Design review of a minibinder against Methanohalophilus shikimate kinase

The starting design was a helical minibinder of 73 residues that met its target, shikimate kinase from Methanohalophilus, mainly through its first two helices. Every structure and every verdict on binding here came from computation rather than experiment.

Target sequence: MSITLIGMAGVGKSTLGRIIAKNLGLEFIDVDELIKKKTGSQLQAFIETHGDDGLMKTEEEVILSLKPGENYLISTGGSAIYSEKAMSYLKEWSTIVLLEDSFSHISSRIRNPNKRGLVGLKDQTLKELFLERRELYRKYADITVDLRGFSRKGDAVNGILTCLTNKKDLLVRHKP

Starting design: MTREDVEEDAERFFEQGDVDGAFQYFELLSDINAEQRRISLELAKKYAARFRASGTPDKDILDDMEAWVRENQ

In silico complex, binder last:
């Protein structure tokens, strides 16, 4: 069973993903870290040099280079959903799990949005970007976990683990 | 997560110079249960000192991390 986490920056994909992967015995892959390793630069610096399109193309390339398997938890960047190729590839061999939260929760966690490597902020507010991406995330999600229902992150971790464990037999092979 | 698991992850953040990643990791871990909270605060204090000594350019984020540790003792 391989899992791909999608969701807005600030939702906690990478950190929640590390904890969930540990509990499920999955190998954790952080696409943002692979991009930083490949480019030798931080994501915001890469955007400043190569533009939003440059980062989106690099993320697509990194995702398409992943070897299919059954023992991974993959954390994607917030803009991965703009690549139909990358998302279709991930859907072939993993279950897409959307982590969803309110704008107020997400915005409170982003300490400096202009330093996070967020695609789209030169032309849109963070609120506008949140609303635009919500429909794309929902388009690709096999499972949606609504984090608004959890007042503590420990409850969110347990909720996600329970959801994934209860659907394990239904998600072993999810080919269309 | 054991203390050893958390320290392994924290060391990765430190080797990458990733103060923000480390801080987010410790904040989330501290909100899981009492044992995870204790481990995260102890290691956040240790790694904040290590980031400070390393001369990180992310001084504002490090200041916030140190304040968070003090406020949650």

At the binder's N-terminus, M1 lay against target I19 and K22, and D5 formed a salt bridge with that lysine. Further along helix 1, binder R12 and F13 sat by target R18, and Q16 hydrogen-bonded to target E33. From helix 2, binder D20 and F23 met target R111, while Y25, L28 and I32 together covered target T15, L16, I19, K153 and G154. Binder D31 lay along the target's R152 to G154 stretch.

Trial 1 combined Q24Y and L28V in helix 2 with Q36L in helix 3, and gave a better predicted binder that became the parent sequence. Binder Q24 had only grazed the target, whereas the tyrosine rested against target T15, R109 and K153. V28 kept target L16 and K153 and exchanged T15 for I19, while binder L36 made no lasting contact. An aromatic ring suits the aliphatic stems of arginine and lysine, but the gain could not be assigned to any one mutation.

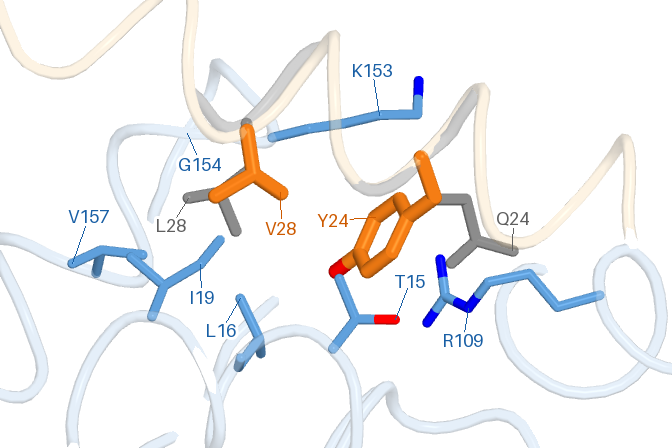
L28V and Q24Y, with the old binder laid onto the new pose, old side chains in gray, new ones in orange, and target residues including T15, L16, I19, R109 and K153 in blue. These views use one predicted model apiece and draw its polar contacts as dashes; some don't hold up in repeat predictions, and the text doesn't count them.

Trial 2 made D31W in helix 2, and the result was a poorer predicted binder. The aspartate had formed a salt bridge with target R152 and a hydrogen bond to the backbone of G154. The variant could not be placed reliably on the target, so its contacts were unknown, though losing the acid beside a basic patch was a plausible cause.

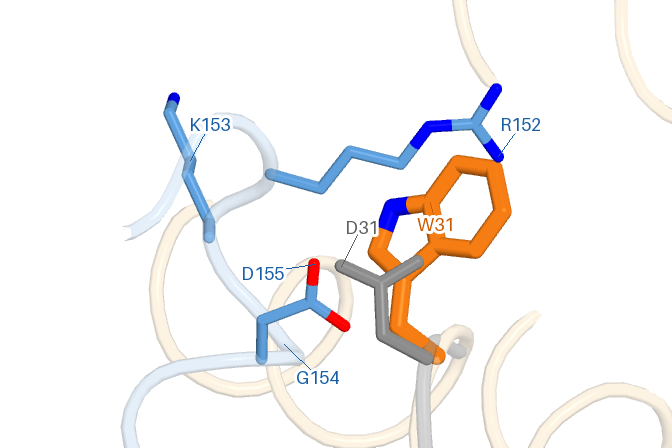
D31W with target R152, K153, G154 and D155.

V28Y, in trial 3, produced a poorer predicted binder. The tyrosine kept target L16 and K153 and reached V157, but lost I19. A large ring probably fitted this mostly hydrophobic site less well than the compact valine.

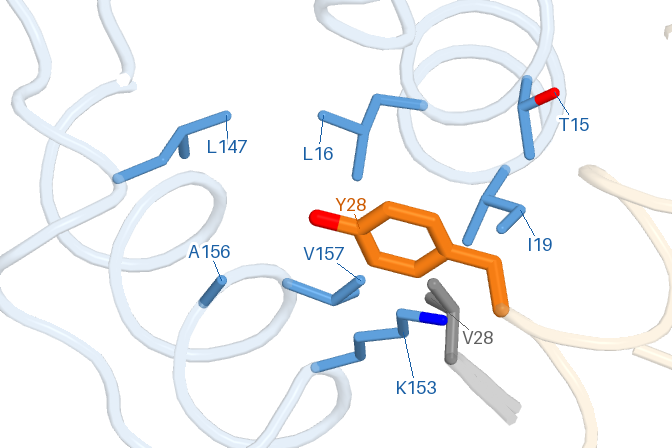
V28Y among target residues including L16, I19, K153 and V157.

With Y24W in trial 4, the design was neither a better nor a poorer predicted binder, and the parent sequence stayed. Tryptophan kept the tyrosine's contacts with target T15, R109 and K153 and added L16. Either ring appeared able to cover this surface.

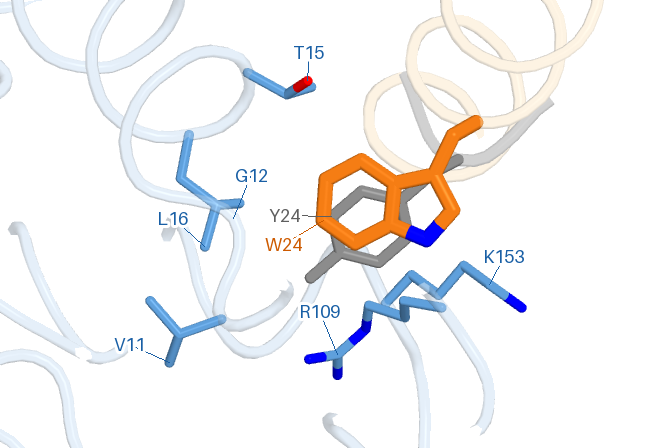
Y24W with target residues including T15, L16, R109 and K153.

Trial 5 tested V28F and returned a poorer predicted binder. Phenylalanine retained the valine's partners and added target T15 and V157, but binder Y25 lost target I19 and binder E27 lost its salt bridge with target K153. Since both aromatics fared worse than valine, bulk seemed a likelier problem than the tyrosine's hydroxyl.

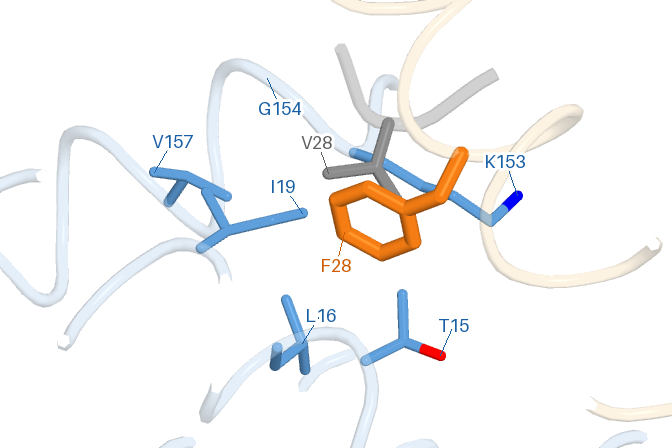
V28F among target residues including T15, L16, I19, K153 and V157.

In trial 6, F13Q in helix 1 yielded a better predicted binder and was carried forward. In the parent sequence the phenylalanine only brushed target T15, and the glutamine was just as lightly engaged with target R18. The salt bridge to target K22 passed from binder D9 to D5. These contacts explained little, although a polar side chain may suit the charged surroundings better than a poorly buried ring.

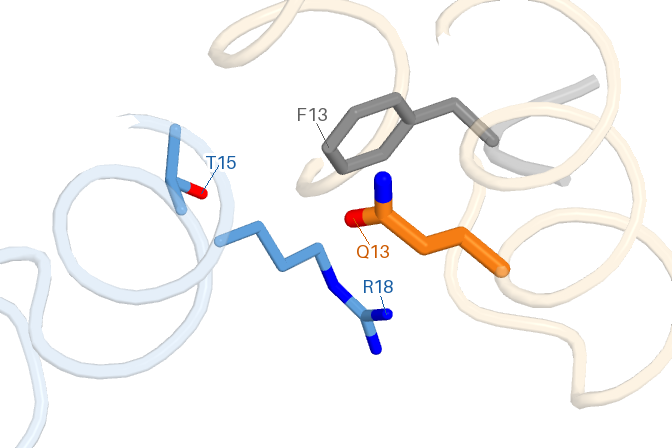
F13Q near target T15 and R18.

Trial 7 joined Y24Q and Y25F in helix 2 with D60E in helix 4, making a poorer predicted binder. Binder residue 24 lost target T15, R109 and K153, including a hydrogen bond to R109, and F25 kept T15 but lost I19. Binder residue 60 remained peripheral. The pose shifted, and the salt bridge to target R111 passed from binder D20 to E27. Removing the ring at 24 was a reasonable suspect, but it was not tested alone.

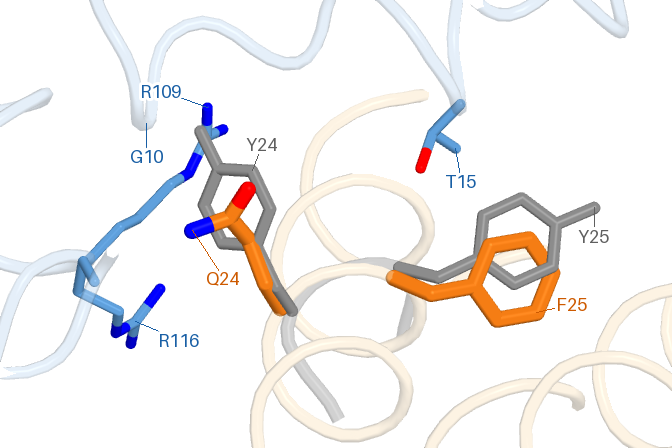
Y24Q and Y25F, with the old binder laid onto the new pose, near target G10, T15, R109 and R116.

Trial 8 introduced R12V in helix 1, and this better predicted binder became the parent sequence. The binder's arginine had pressed against target R18, bringing like charges together, while the valine hardly reached it. Binder Q13 now settled against target R18, and D9 took back the salt bridge with target K22 from D5. Relief of repulsion was the likely benefit.

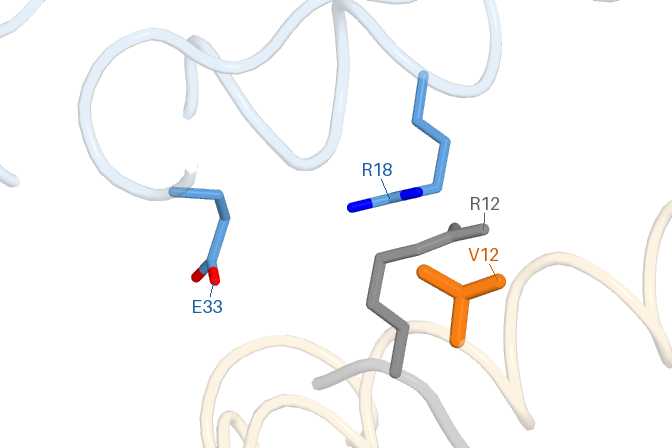
R12V near target R18 and E33.

F23Y in helix 2, the mutation of trial 9, gave a better predicted binder and was kept. Both rings made only glancing contact with target R111. Elsewhere, binder Y25 gained contact with target R18, and binder D20 sat less closely against target R111. The contacts did not show why the added hydroxyl helped.

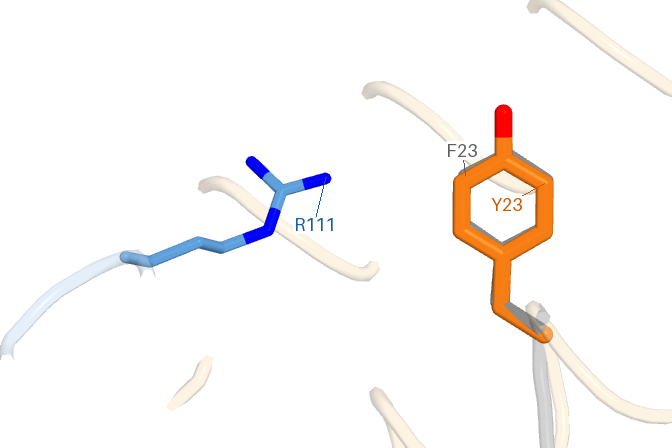
F23Y beside target R111.

Trial 10 combined Q16R in helix 1 with D31G and I32V in helix 2, and the variant was a much poorer predicted binder. Binder R16 formed a salt bridge with target E33 but also brought positive charge close to target R18, from which binder Q13 and Y25 withdrew. G31 gave up the aspartate's salt bridge and backbone hydrogen bond with target R152. V32 kept target G154 and V157 and added a backbone hydrogen bond with N158. Repulsion and the missing acid could both have contributed.

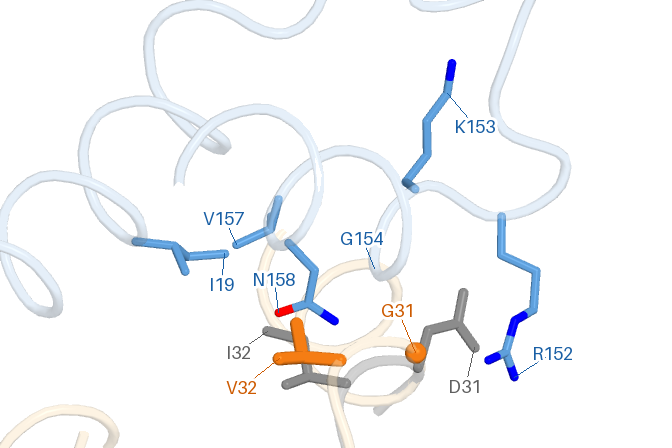
D31G and I32V with target residues including R152, G154, V157 and N158.

In trial 11, Q13G left the design a far poorer predicted binder. The glutamine had lain against target R18, but glycine made no lasting contact, and binder Y25 lost that arginine too. Glycine's low helix propensity may have added to the cost.

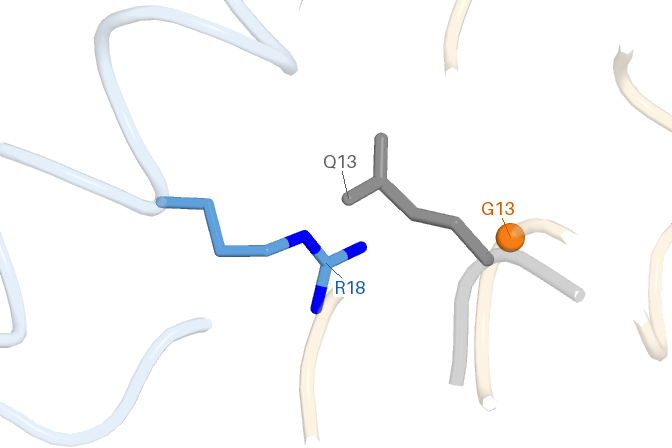
Q13G beside target R18.

Q13W followed in trial 12 and made a much poorer predicted binder. Tryptophan still touched target R18, but binder Y25 again came away from it. Taken with the phenylalanine and glycine results, this suggested that binder position 13 favored a medium-sized polar side chain that left room for its neighbors.

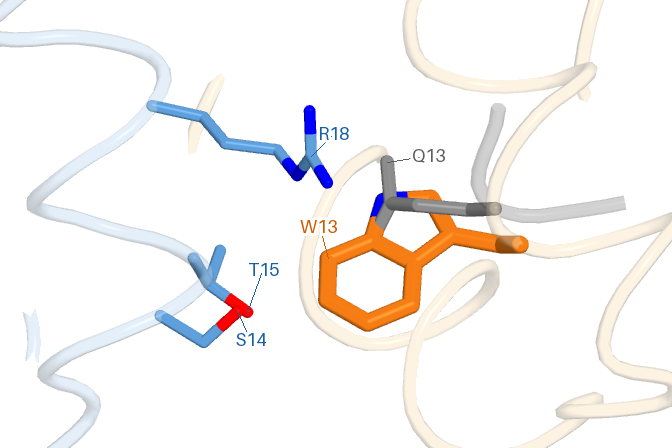
Q13W with target S14, T15 and R18.

Trial 13 made M1Y at the N-terminus, D31M in helix 2 and I61V in helix 4, giving a far poorer predicted binder. In the parent sequence, M1 had covered target I19, K22 and N23, D31 had paired with target R152, and I61 had leaned on target R111. No dependable pose emerged for the variant. The result fitted a preference for an acid at binder position 31, but either other mutation could have been responsible.

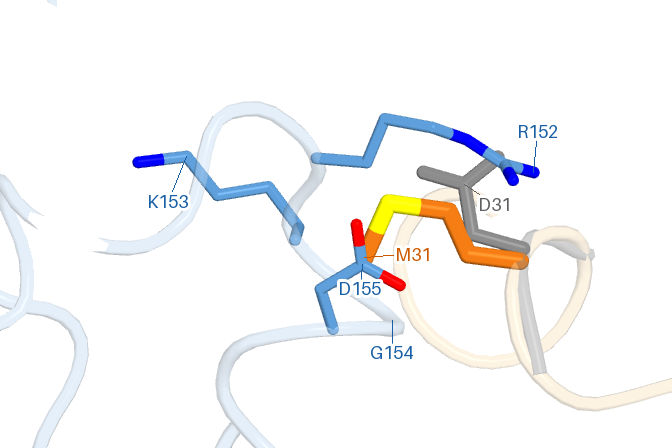
D31M, with the variant laid onto the earlier design's pose, beside target R152, K153, G154 and D155.

Trial 14, D64E in helix 4, gave an about equally good predicted binder, so the parent sequence was retained. Both acids formed a salt bridge with target R111, whose flexible side chain could presumably accommodate either length.

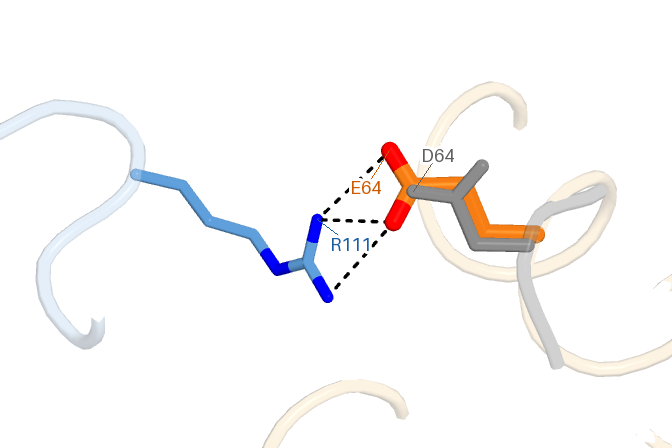
D64E with target R111.

The Q16G variant of trial 15 was a poorer predicted binder. The glutamine's contact with target E33 gave way to a backbone hydrogen bond with target K36. Binder D9 moved its salt bridge from target K22 to R18, and D5 picked up K22. Binder Y24 gained a hydrogen bond to target R109, but Y25 lost target R18 and I32 lost target V157. The missing side chain and a more flexible helix may have loosened the fit.

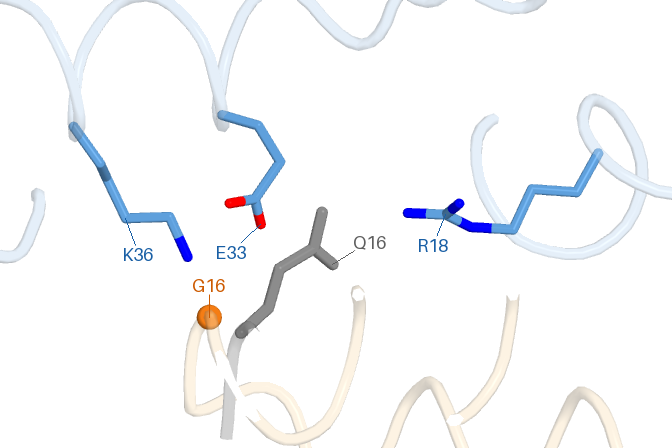
Q16G near target R18, E33 and K36.

In trial 16, D31E produced a comparable predicted binder and was not adopted. Glutamate kept the backbone hydrogen bond with target R152, moved the salt bridge to K153, and hydrogen-bonded to the backbone of K153 and G154. Retaining the negative charge appeared to matter more than which basic residue received it.

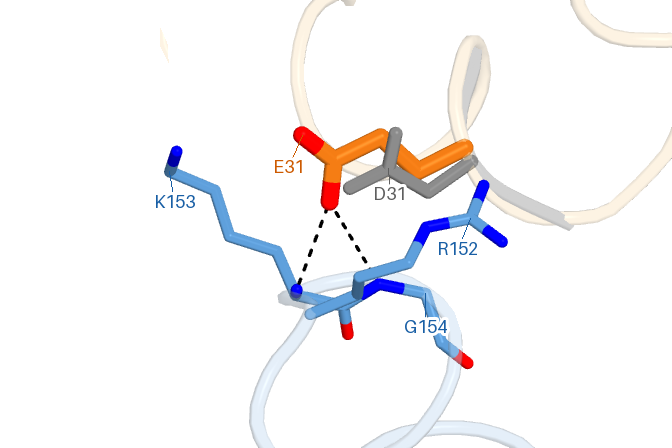
D31E with target R152, K153 and G154.

The best design overall was the parent sequence from trial 9, carrying R12V, F13Q, F23Y, Q24Y, L28V and Q36L. It was a far better predicted binder than the starting design, and its interface was modelled with confidence.

Final design: MTREDVEEDAEVQFEQGDVDGAYYYFEVLSDINAELRRISLELAKKYAARFRASGTPDKDILDDMEAWVRENQ

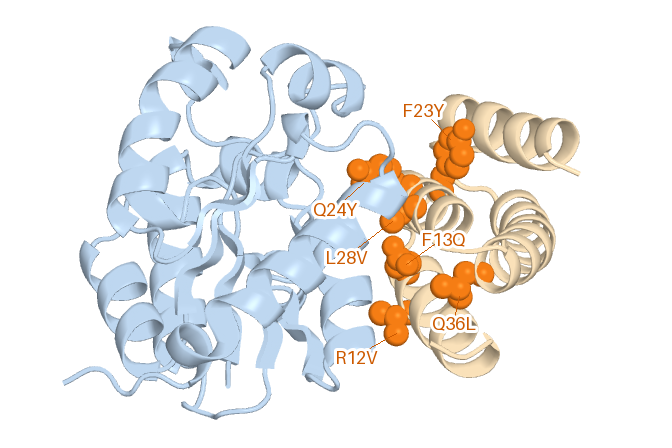
The whole final complex, with the target in pale blue, the binder in pale orange and side chains that differ from the start as orange spheres.

The predictions favored a hydrophobic center on binder helix 2, where Y25, V28, L29 and I32 together covered target T15, L16, I19 and V157. Binder position 28 did better with compact valine than with either aromatic tried. Position 24 took tyrosine or tryptophan about equally well, laying a ring against target T15, R109 and K153. Tyrosine was preferred to phenylalanine at binder position 23, for reasons that remained unclear.

Around that center, the modelled interface matched a basic target surface with binder acids: E8 and D9 at target K22, D20 at target R109 and R111, D31 at target R152, and D64 at target R111. Aspartate and glutamate were interchangeable at 31 and 64. Every variant lacking an acid at 31 was a poorer predicted binder, although only D31W made that change alone.

Along binder helix 1, the predictions favored neutral valine over arginine at 12, glutamine at 13 against target R18, and glutamine at 16 against target E33. They argued against positive charge near target R18, glycine at binder positions 13 and 16, and large rings at 13, 28 and 31, even where a larger side chain touched more of the target.